Side-chain choices in a minibinder against trigger factor

The surface covered by this binder lay on the FKBP-type PPIase domain of Borrelia hermsii trigger factor. It ran from β-strands bearing both hydrophobic and charged side chains, across an asparagine-containing loop, to another loop leading into a helix. The 74-residue minibinder lay against it mainly through its first helix.

Target sequence: GSIVRVDFVELDDSLSEILTTKRQDFVFTVGESNNYYGFDNDIIGMKKDEEKIIEKNYSADYKFSELANSFKRLKIIIKDIKKRDIP

Starting binder sequence: MNIEKLSKEEKEKLKELKILLDKAENVGMEYGSALRQVEVFDSSEKAEKKAEKKKSELDETMGEILEKIKEVLQ

Predicted complex (target, then binder):
Amino acid sequence: GSIVRVDFVELDDSLSEILTTKRQDFVFTVGESNNYYGFDNDIIGMKKDEEKIIEKNYSADYKFSELANSFKRLKIIIKDIKKRDIP
Amino acid sequence: MNIEKLSKEEKEKLKELKILLDKAENVGMEYGSALRQVEVFDSSEKAEKKAEKKKSELDETMGEILEKIKEVLQ
């Protein structure tokens, strides 16, 4: 998958940023599930500088116990994309 | 070990260990992120130092886990 650099932050019910959750310049390969919130599939098709708000419900067995059985709203901004394969 | 027979204190120590294990996984993802930035986007000395700092944080967290395991096993 593509290698992306993203900013992300949780939003409260008023859609305000919960600053203690804010991360900037986080880099990962889409599809490797190497991020805390598991938003790989939610960003497929996004372009550089695009912003998206997603909502996720985490199951009781989610690997990070602080997220298990919770609902989270995230704002994600794509800062850069490096594509690896163009079939 | 039968988890149902653990004391309140022992259960609390295991919860603390789980928190440290979650922290280590998260810090490991941040270290991987820093390495990827050096590899793909920015190979500057600043980016490399960020990766080194994250490696040190991971090593420190692994040490904390080892110490917590020793406490649990006492």
């Amino acid at each position: 998958g593509s290698i992306v650099r993203v900013d992300f932050v949780e939003l409260d019910d008023s859609l305000s940023e919960i600053l203690t959750t804010k991360r900037q310049d986080f880099v990962f390969t889409v599809g490797e599930s190497n991020n805390y919130y598991g938003f790989d599939n939610d960003i497929i098709g996004m372009k550089k500088d695009e912003e998206k708000i997603i909502e996720k419900n985490y199951s009781a067995d989610y690997k990070f116990s602080e997220l298990a059985n919770s609902f989270k709203r995230l704002k994600i901004i794509i800062k850069d994309i490096k594509k690896r394969d163009i079939p | 070990m039968n988890i149902e027979k653990l004391s309140k204190e022992e259960k609390e120590k295991l919860k603390e260990l789980k928190i440290l294990l979650d922290k280590a996984e998260n810090v490991g993802m941040e270290y991987g992120s820093a390495l990827r930035q050096v590899e793909v986007f920015d190979s500057s000395e600043k980016a490399e130092k960020k990766a080194e700092k994250k490696k040190s944080e991971l090593d420190e967290t692994m040490g904390e886990i080892l110490e917590k395991i020793k406490e649990v096993l006492q």

All structures and changes in binding described here were computed, and none was measured. Each variant was made from the incumbent, meaning the best design up to that point.

1. G32Q added a side chain in the binder's first helix, where Gly32 had no stable contact with the target. The modelled interaction got stronger, and the variant became the incumbent. Gln32 made no stable contact either, so contacts did not explain the gain. Glutamine favors helices more than glycine does and may have steadied this one.

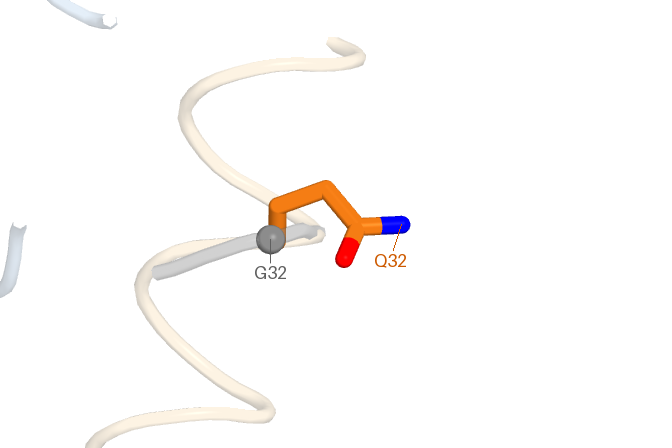
G32Q, with the old residue in gray and the new in orange; target residues, blue in other close-ups, are too distant to be drawn. Only one of the repeated predictions is pictured each time, with dashes for its possible hydrogen bonds; a bond that most other predictions lack is treated as absent in the text.

2. E25D shortened binder Glu25, which rested against target Lys63 and Phe64 and formed a salt bridge with the lysine. The mutation was predicted to destabilize the complex and was dropped. Asp25 kept the salt bridge and the Phe64 contact but no longer packed against Lys63. Since the charge was unchanged, the shorter reach or aspartate's poorer fit to a helix was a likelier cause.

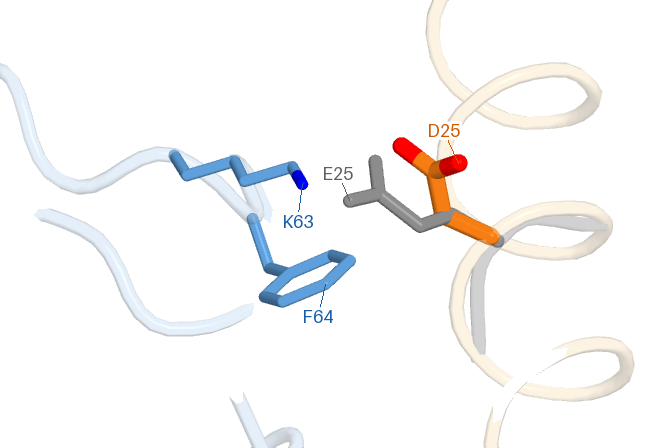
E25D beside target Lys63 and Phe64.

3. V40Q put a polar side chain in place of binder Val40, which touched target Ile3 and Lys82 and had a backbone hydrogen bond to the latter. Predicted binding was about the same, so the incumbent stayed. Gln40 kept the Ile3 contact and the hydrogen bond but lost the packing against Lys82, which was apparently dispensable.

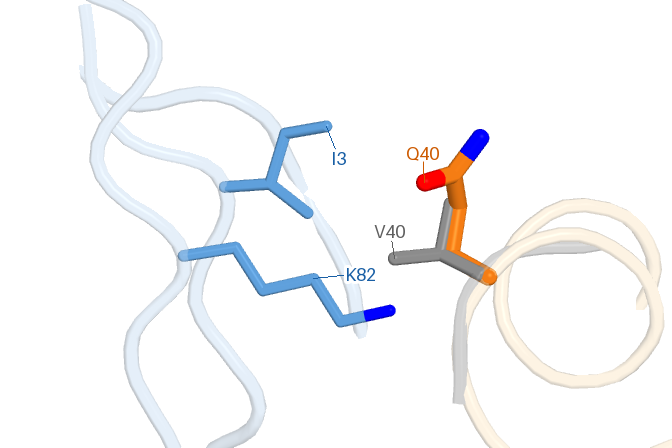
V40Q with target Ile3 and Lys82.

4. N26M and M29L altered binder Asn26, which lay against target Tyr36, and binder Met29, which met target Asn34, Asn35 and Phe64. Together they weakened the modelled interaction, and neither was kept. Leu29 retained the methionine's partners, whereas Met26 left Tyr36 and only grazed target Arg23 and Phe64. Losing Tyr36 may have contributed, although neither mutation was tested alone.

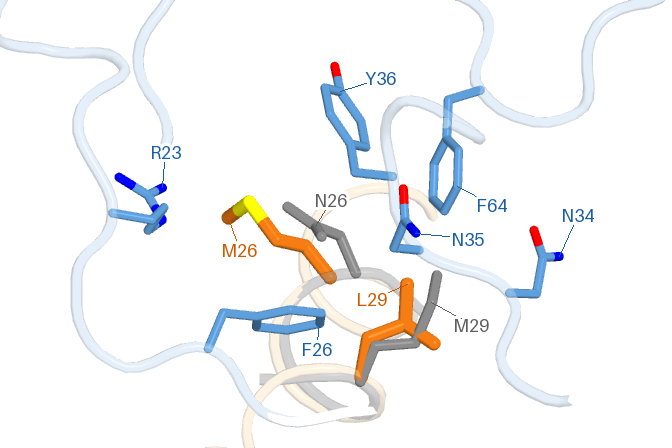
N26M and M29L among target Arg23, Phe26, Asn34, Asn35, Tyr36 and Phe64.

5. I19Y and S33Y introduced two tyrosines. Binder Ile19 only brushed target Ser65 and Glu66, while binder Ser33 sat against target Phe26 and Val27 and hydrogen-bonded to the Val27 backbone. The pair was predicted to destabilize the complex severely and was discarded. No reliable pose emerged. A bulky ring plausibly could not fit where serine approached the strand so closely, though Tyr19 may have shared the blame.

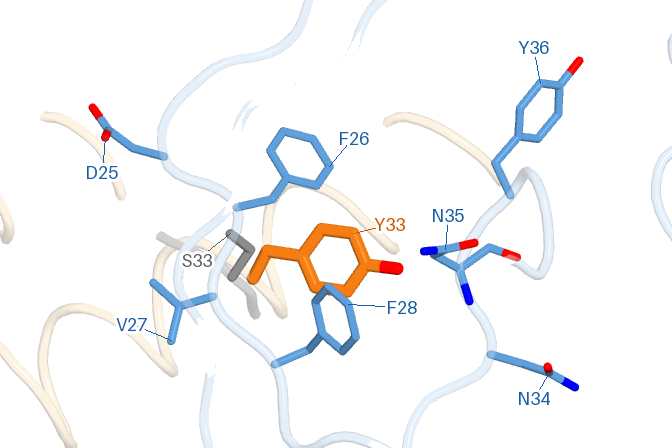
S33Y near target Asp25 to Phe28 and Asn34 to Tyr36.

6. F41W enlarged the ring of binder Phe41, which covered target Ile3, Val4, Arg5, Val27, Asp80 and Lys82. The modelled interaction hardly changed, and phenylalanine remained. Trp41 covered the same residues and added a hydrogen bond to Asp80. The smaller ring probably filled this patch adequately already, and an exposed hydrogen bond often gains little because it competes with water.

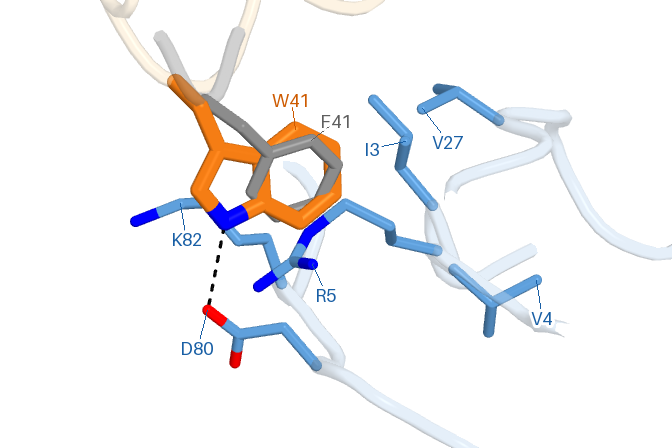
F41W with target Ile3, Val4, Arg5, Val27, Asp80 and Lys82.

7. V40Y placed an aromatic ring where binder Val40 met target Ile3 and Lys82. The predicted stability of the complex stayed roughly level, and the incumbent was retained. Tyr40 leaned on Ile3 but gave up both the packing and the backbone hydrogen bond with Lys82. Together with V40Q, this suggested a tolerant position where quite different side chains could reach Ile3.

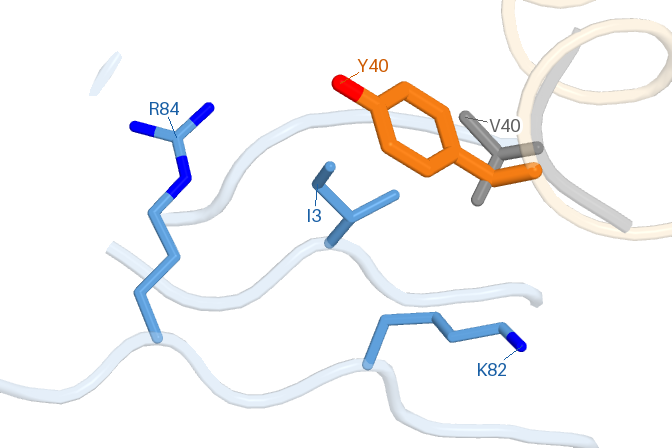
V40Y beside target Ile3, Lys82 and Arg84.

8. E25L and M29S removed the charge of binder Glu25, next to target Lys63 and Phe64, and shrank binder Met29, next to target Asn34, Asn35 and Phe64. The modelled interaction got weaker, so both were set aside. The binder could not be placed with enough certainty to assign contacts. Serine may have been too small to replace methionine's packing, but its effect could not be separated from that of Leu25.

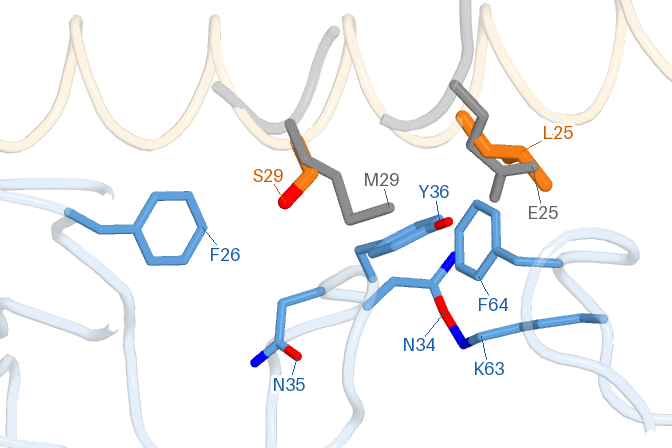
E25L and M29S with target Phe26, Asn34, Asn35, Tyr36, Lys63 and Phe64.

9. F41M substituted a flexible chain for binder Phe41, whose ring spanned the target strands around Ile3, Val27 and Asp80. A less stable complex was predicted, and the mutation was rejected. Met41 still reached target Val27, Asp80 and Lys82 but lost Ile3, Val4 and Arg5. Given that tryptophan had been tolerated, this patch appeared to need a broad aromatic face.

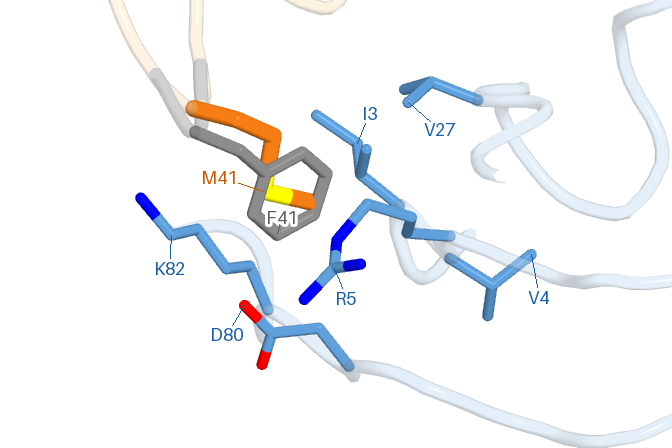
F41M with target Ile3, Val4, Arg5, Val27, Asp80 and Lys82.

10. N26F and S33V made two polar binder residues hydrophobic: Asn26, beside target Tyr36, and Ser33, which touched target Phe26 and Val27 and bonded to the Val27 backbone. The modelled interaction became far weaker, leaving the incumbent in place. There was no dependable pose to inspect. Valine lacks serine's hydroxyl and, like tyrosine, takes more room, so both large losses pointed toward Ser33, although each involved a second mutation.

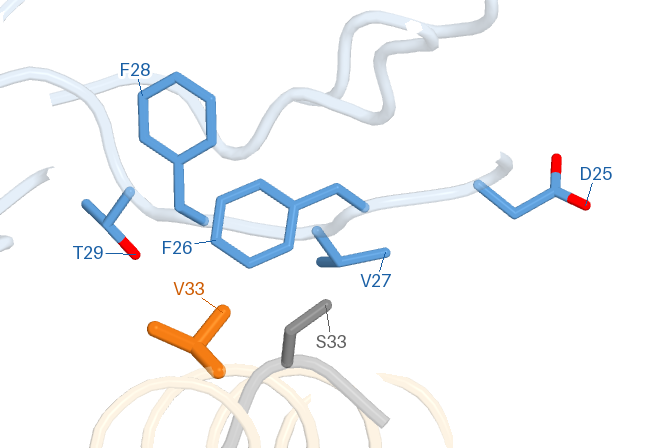
S33V alongside target Asp25, Phe26, Val27, Phe28 and Thr29.

11. E25Q and M29L neutralized binder Glu25, the salt-bridge partner of target Lys63, and replaced binder Met29, which lay on target Asn34, Asn35 and Phe64. Predicted binding was essentially unchanged, and neither was carried forward. Gln25 touched only Phe64, and Leu29 only the asparagines. Unless the mutations offset each other, contact with Lys63 was not essential, and glutamine may have served better than aspartate by preserving glutamate's length and helical preference.

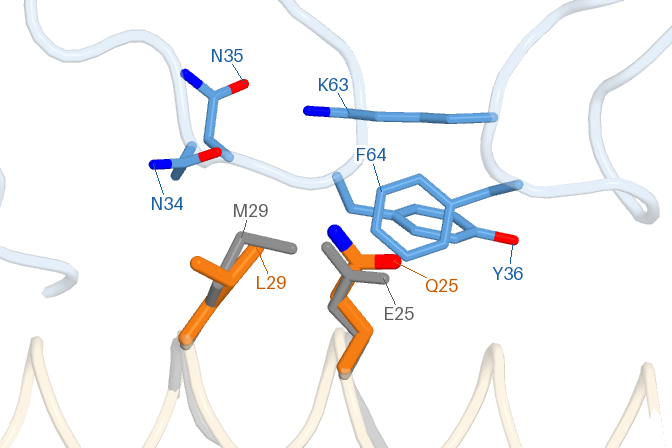
E25Q and M29L near target Asn34, Asn35, Tyr36, Lys63 and Phe64.

12. K5N and M29F changed binder Lys5, a loop residue with no lasting target contact, and binder Met29, which adjoined target Asn34, Asn35 and Phe64. The pair was predicted to stabilize the complex, and both entered the incumbent. Asn5 stayed out of contact, while Phe29 kept methionine's partners and also reached target Phe26 and Tyr36. Packing among these aromatic rings was a plausible cause, though an indirect contribution from K5N remained possible.

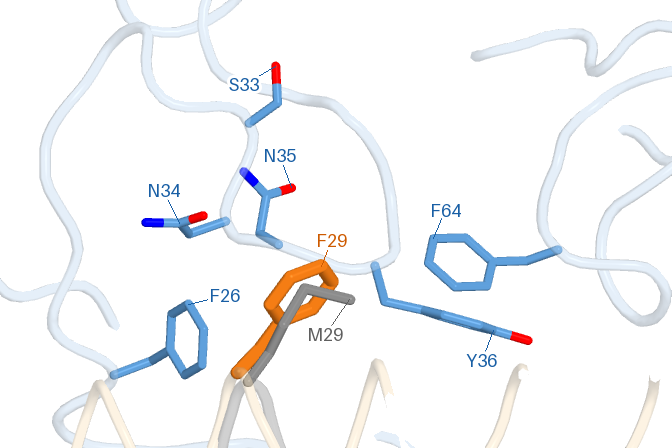
M29F among target Phe26, Ser33, Asn34, Asn35, Tyr36 and Phe64.

13. F29L and R36L replaced that new ring, set among the target's aromatics and asparagines, and binder Arg36, which rested on target Val27 and hydrogen-bonded to target Thr29. The modelled interaction held about steady, and the incumbent stood. Leu29 touched only target Asn34 and Asn35, while Leu36 lost the hydrogen bond but contacted target Val27 and Phe28. Either the new packing compensated for the missing ring, or the ring mattered less than its contacts implied.

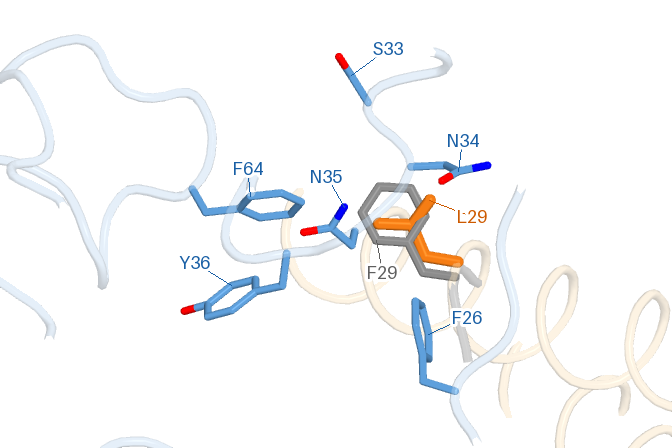
F29L among target Phe26, Ser33, Asn34, Asn35, Tyr36 and Phe64.

14. Q37L and E45D altered binder Gln37, which touched target Val27, and binder Glu45, a second-helix residue without a persistent target contact. A stronger modelled interaction followed, and both mutations were kept. Leu37 lay against target Asp25 as well as Val27, whereas Asp45 remained off the interface. Leucine probably suited the hydrophobic valine better than an amide did, though its contribution was not isolated.

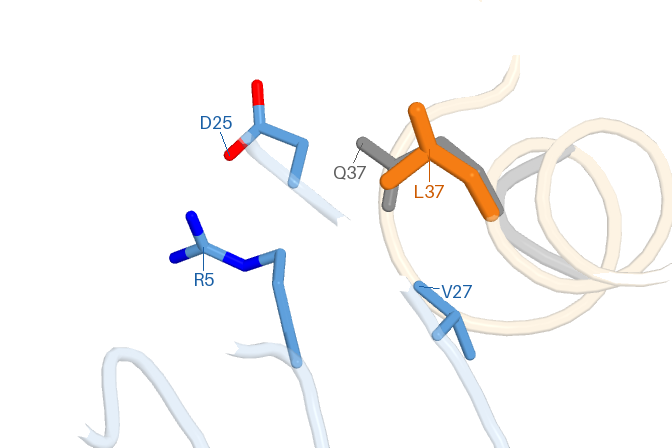
Q37L with target Arg5, Asp25 and Val27.

15. I65V trimmed binder Ile65, which sat in the second helix and made no stable contact with the target. It was predicted to stabilize the complex slightly and was adopted. Val65 did not engage the target either, so the interface offered no explanation. A small adjustment within the binder was one possibility.

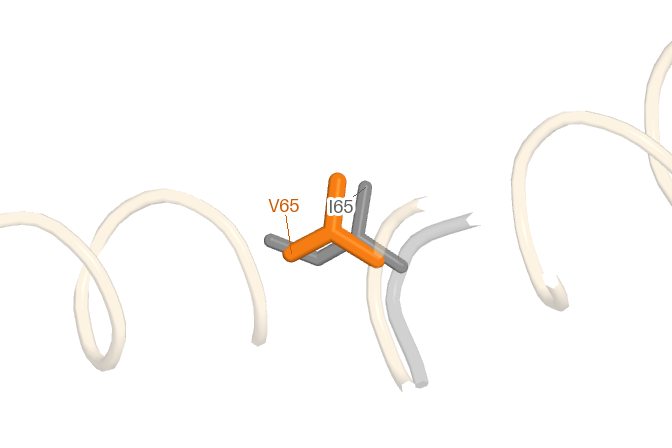
I65V, with no target residue near enough to be drawn.

The best design overall carried K5N, M29F, G32Q, Q37L, E45D and I65V. Its modelled interaction was far stronger than that of the starting binder, with moderate confidence in the predicted interface. In this complex, binder Gln32 hydrogen-bonded to target Asn34, a contact not seen when the mutation was introduced.

Final binder sequence: MNIENLSKEEKEKLKELKILLDKAENVGFEYQSALRLVEVFDSSDKAEKKAEKKKSELDETMGEVLEKIKEVLQ

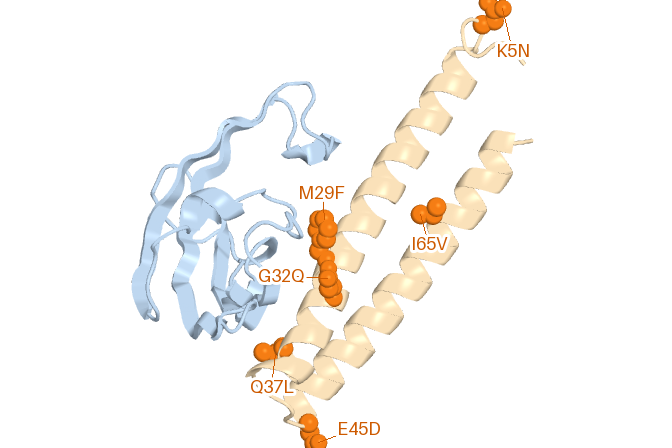
The whole final complex, with the target in pale blue, the binder in pale orange and side chains that differ from the start as orange spheres.

For this target, the predictions favored an interface carried by the binder's first helix. Binder position 41 needed a broad aromatic side chain, phenylalanine or tryptophan, across the target strands. Mutations made in pairs gave more tentative support to a small, hydrogen-bonding serine at binder position 33 and a leucine at 37, both against target Val27. They also pointed to phenylalanine at binder position 29, near target Tyr36 and Phe64, although leucine was tolerated there in some combinations.

On the polar side, the predictions favored glutamine over glycine at binder position 32, and glutamate or perhaps glutamine at 25. Binder Asn26 was best left beside target Tyr36, while binder position 40 accepted varied side chains. Binder Lys18, Asp22 and Glu30 made polar contacts with target Lys63, Ser65 and Arg23, respectively, but their importance went untested. The binder choices to avoid were methionine at 41 and aspartate at 25 and, less certainly, larger side chains at 33, bulky hydrophobic ones at 26, and leucine at 25 combined with serine at 29.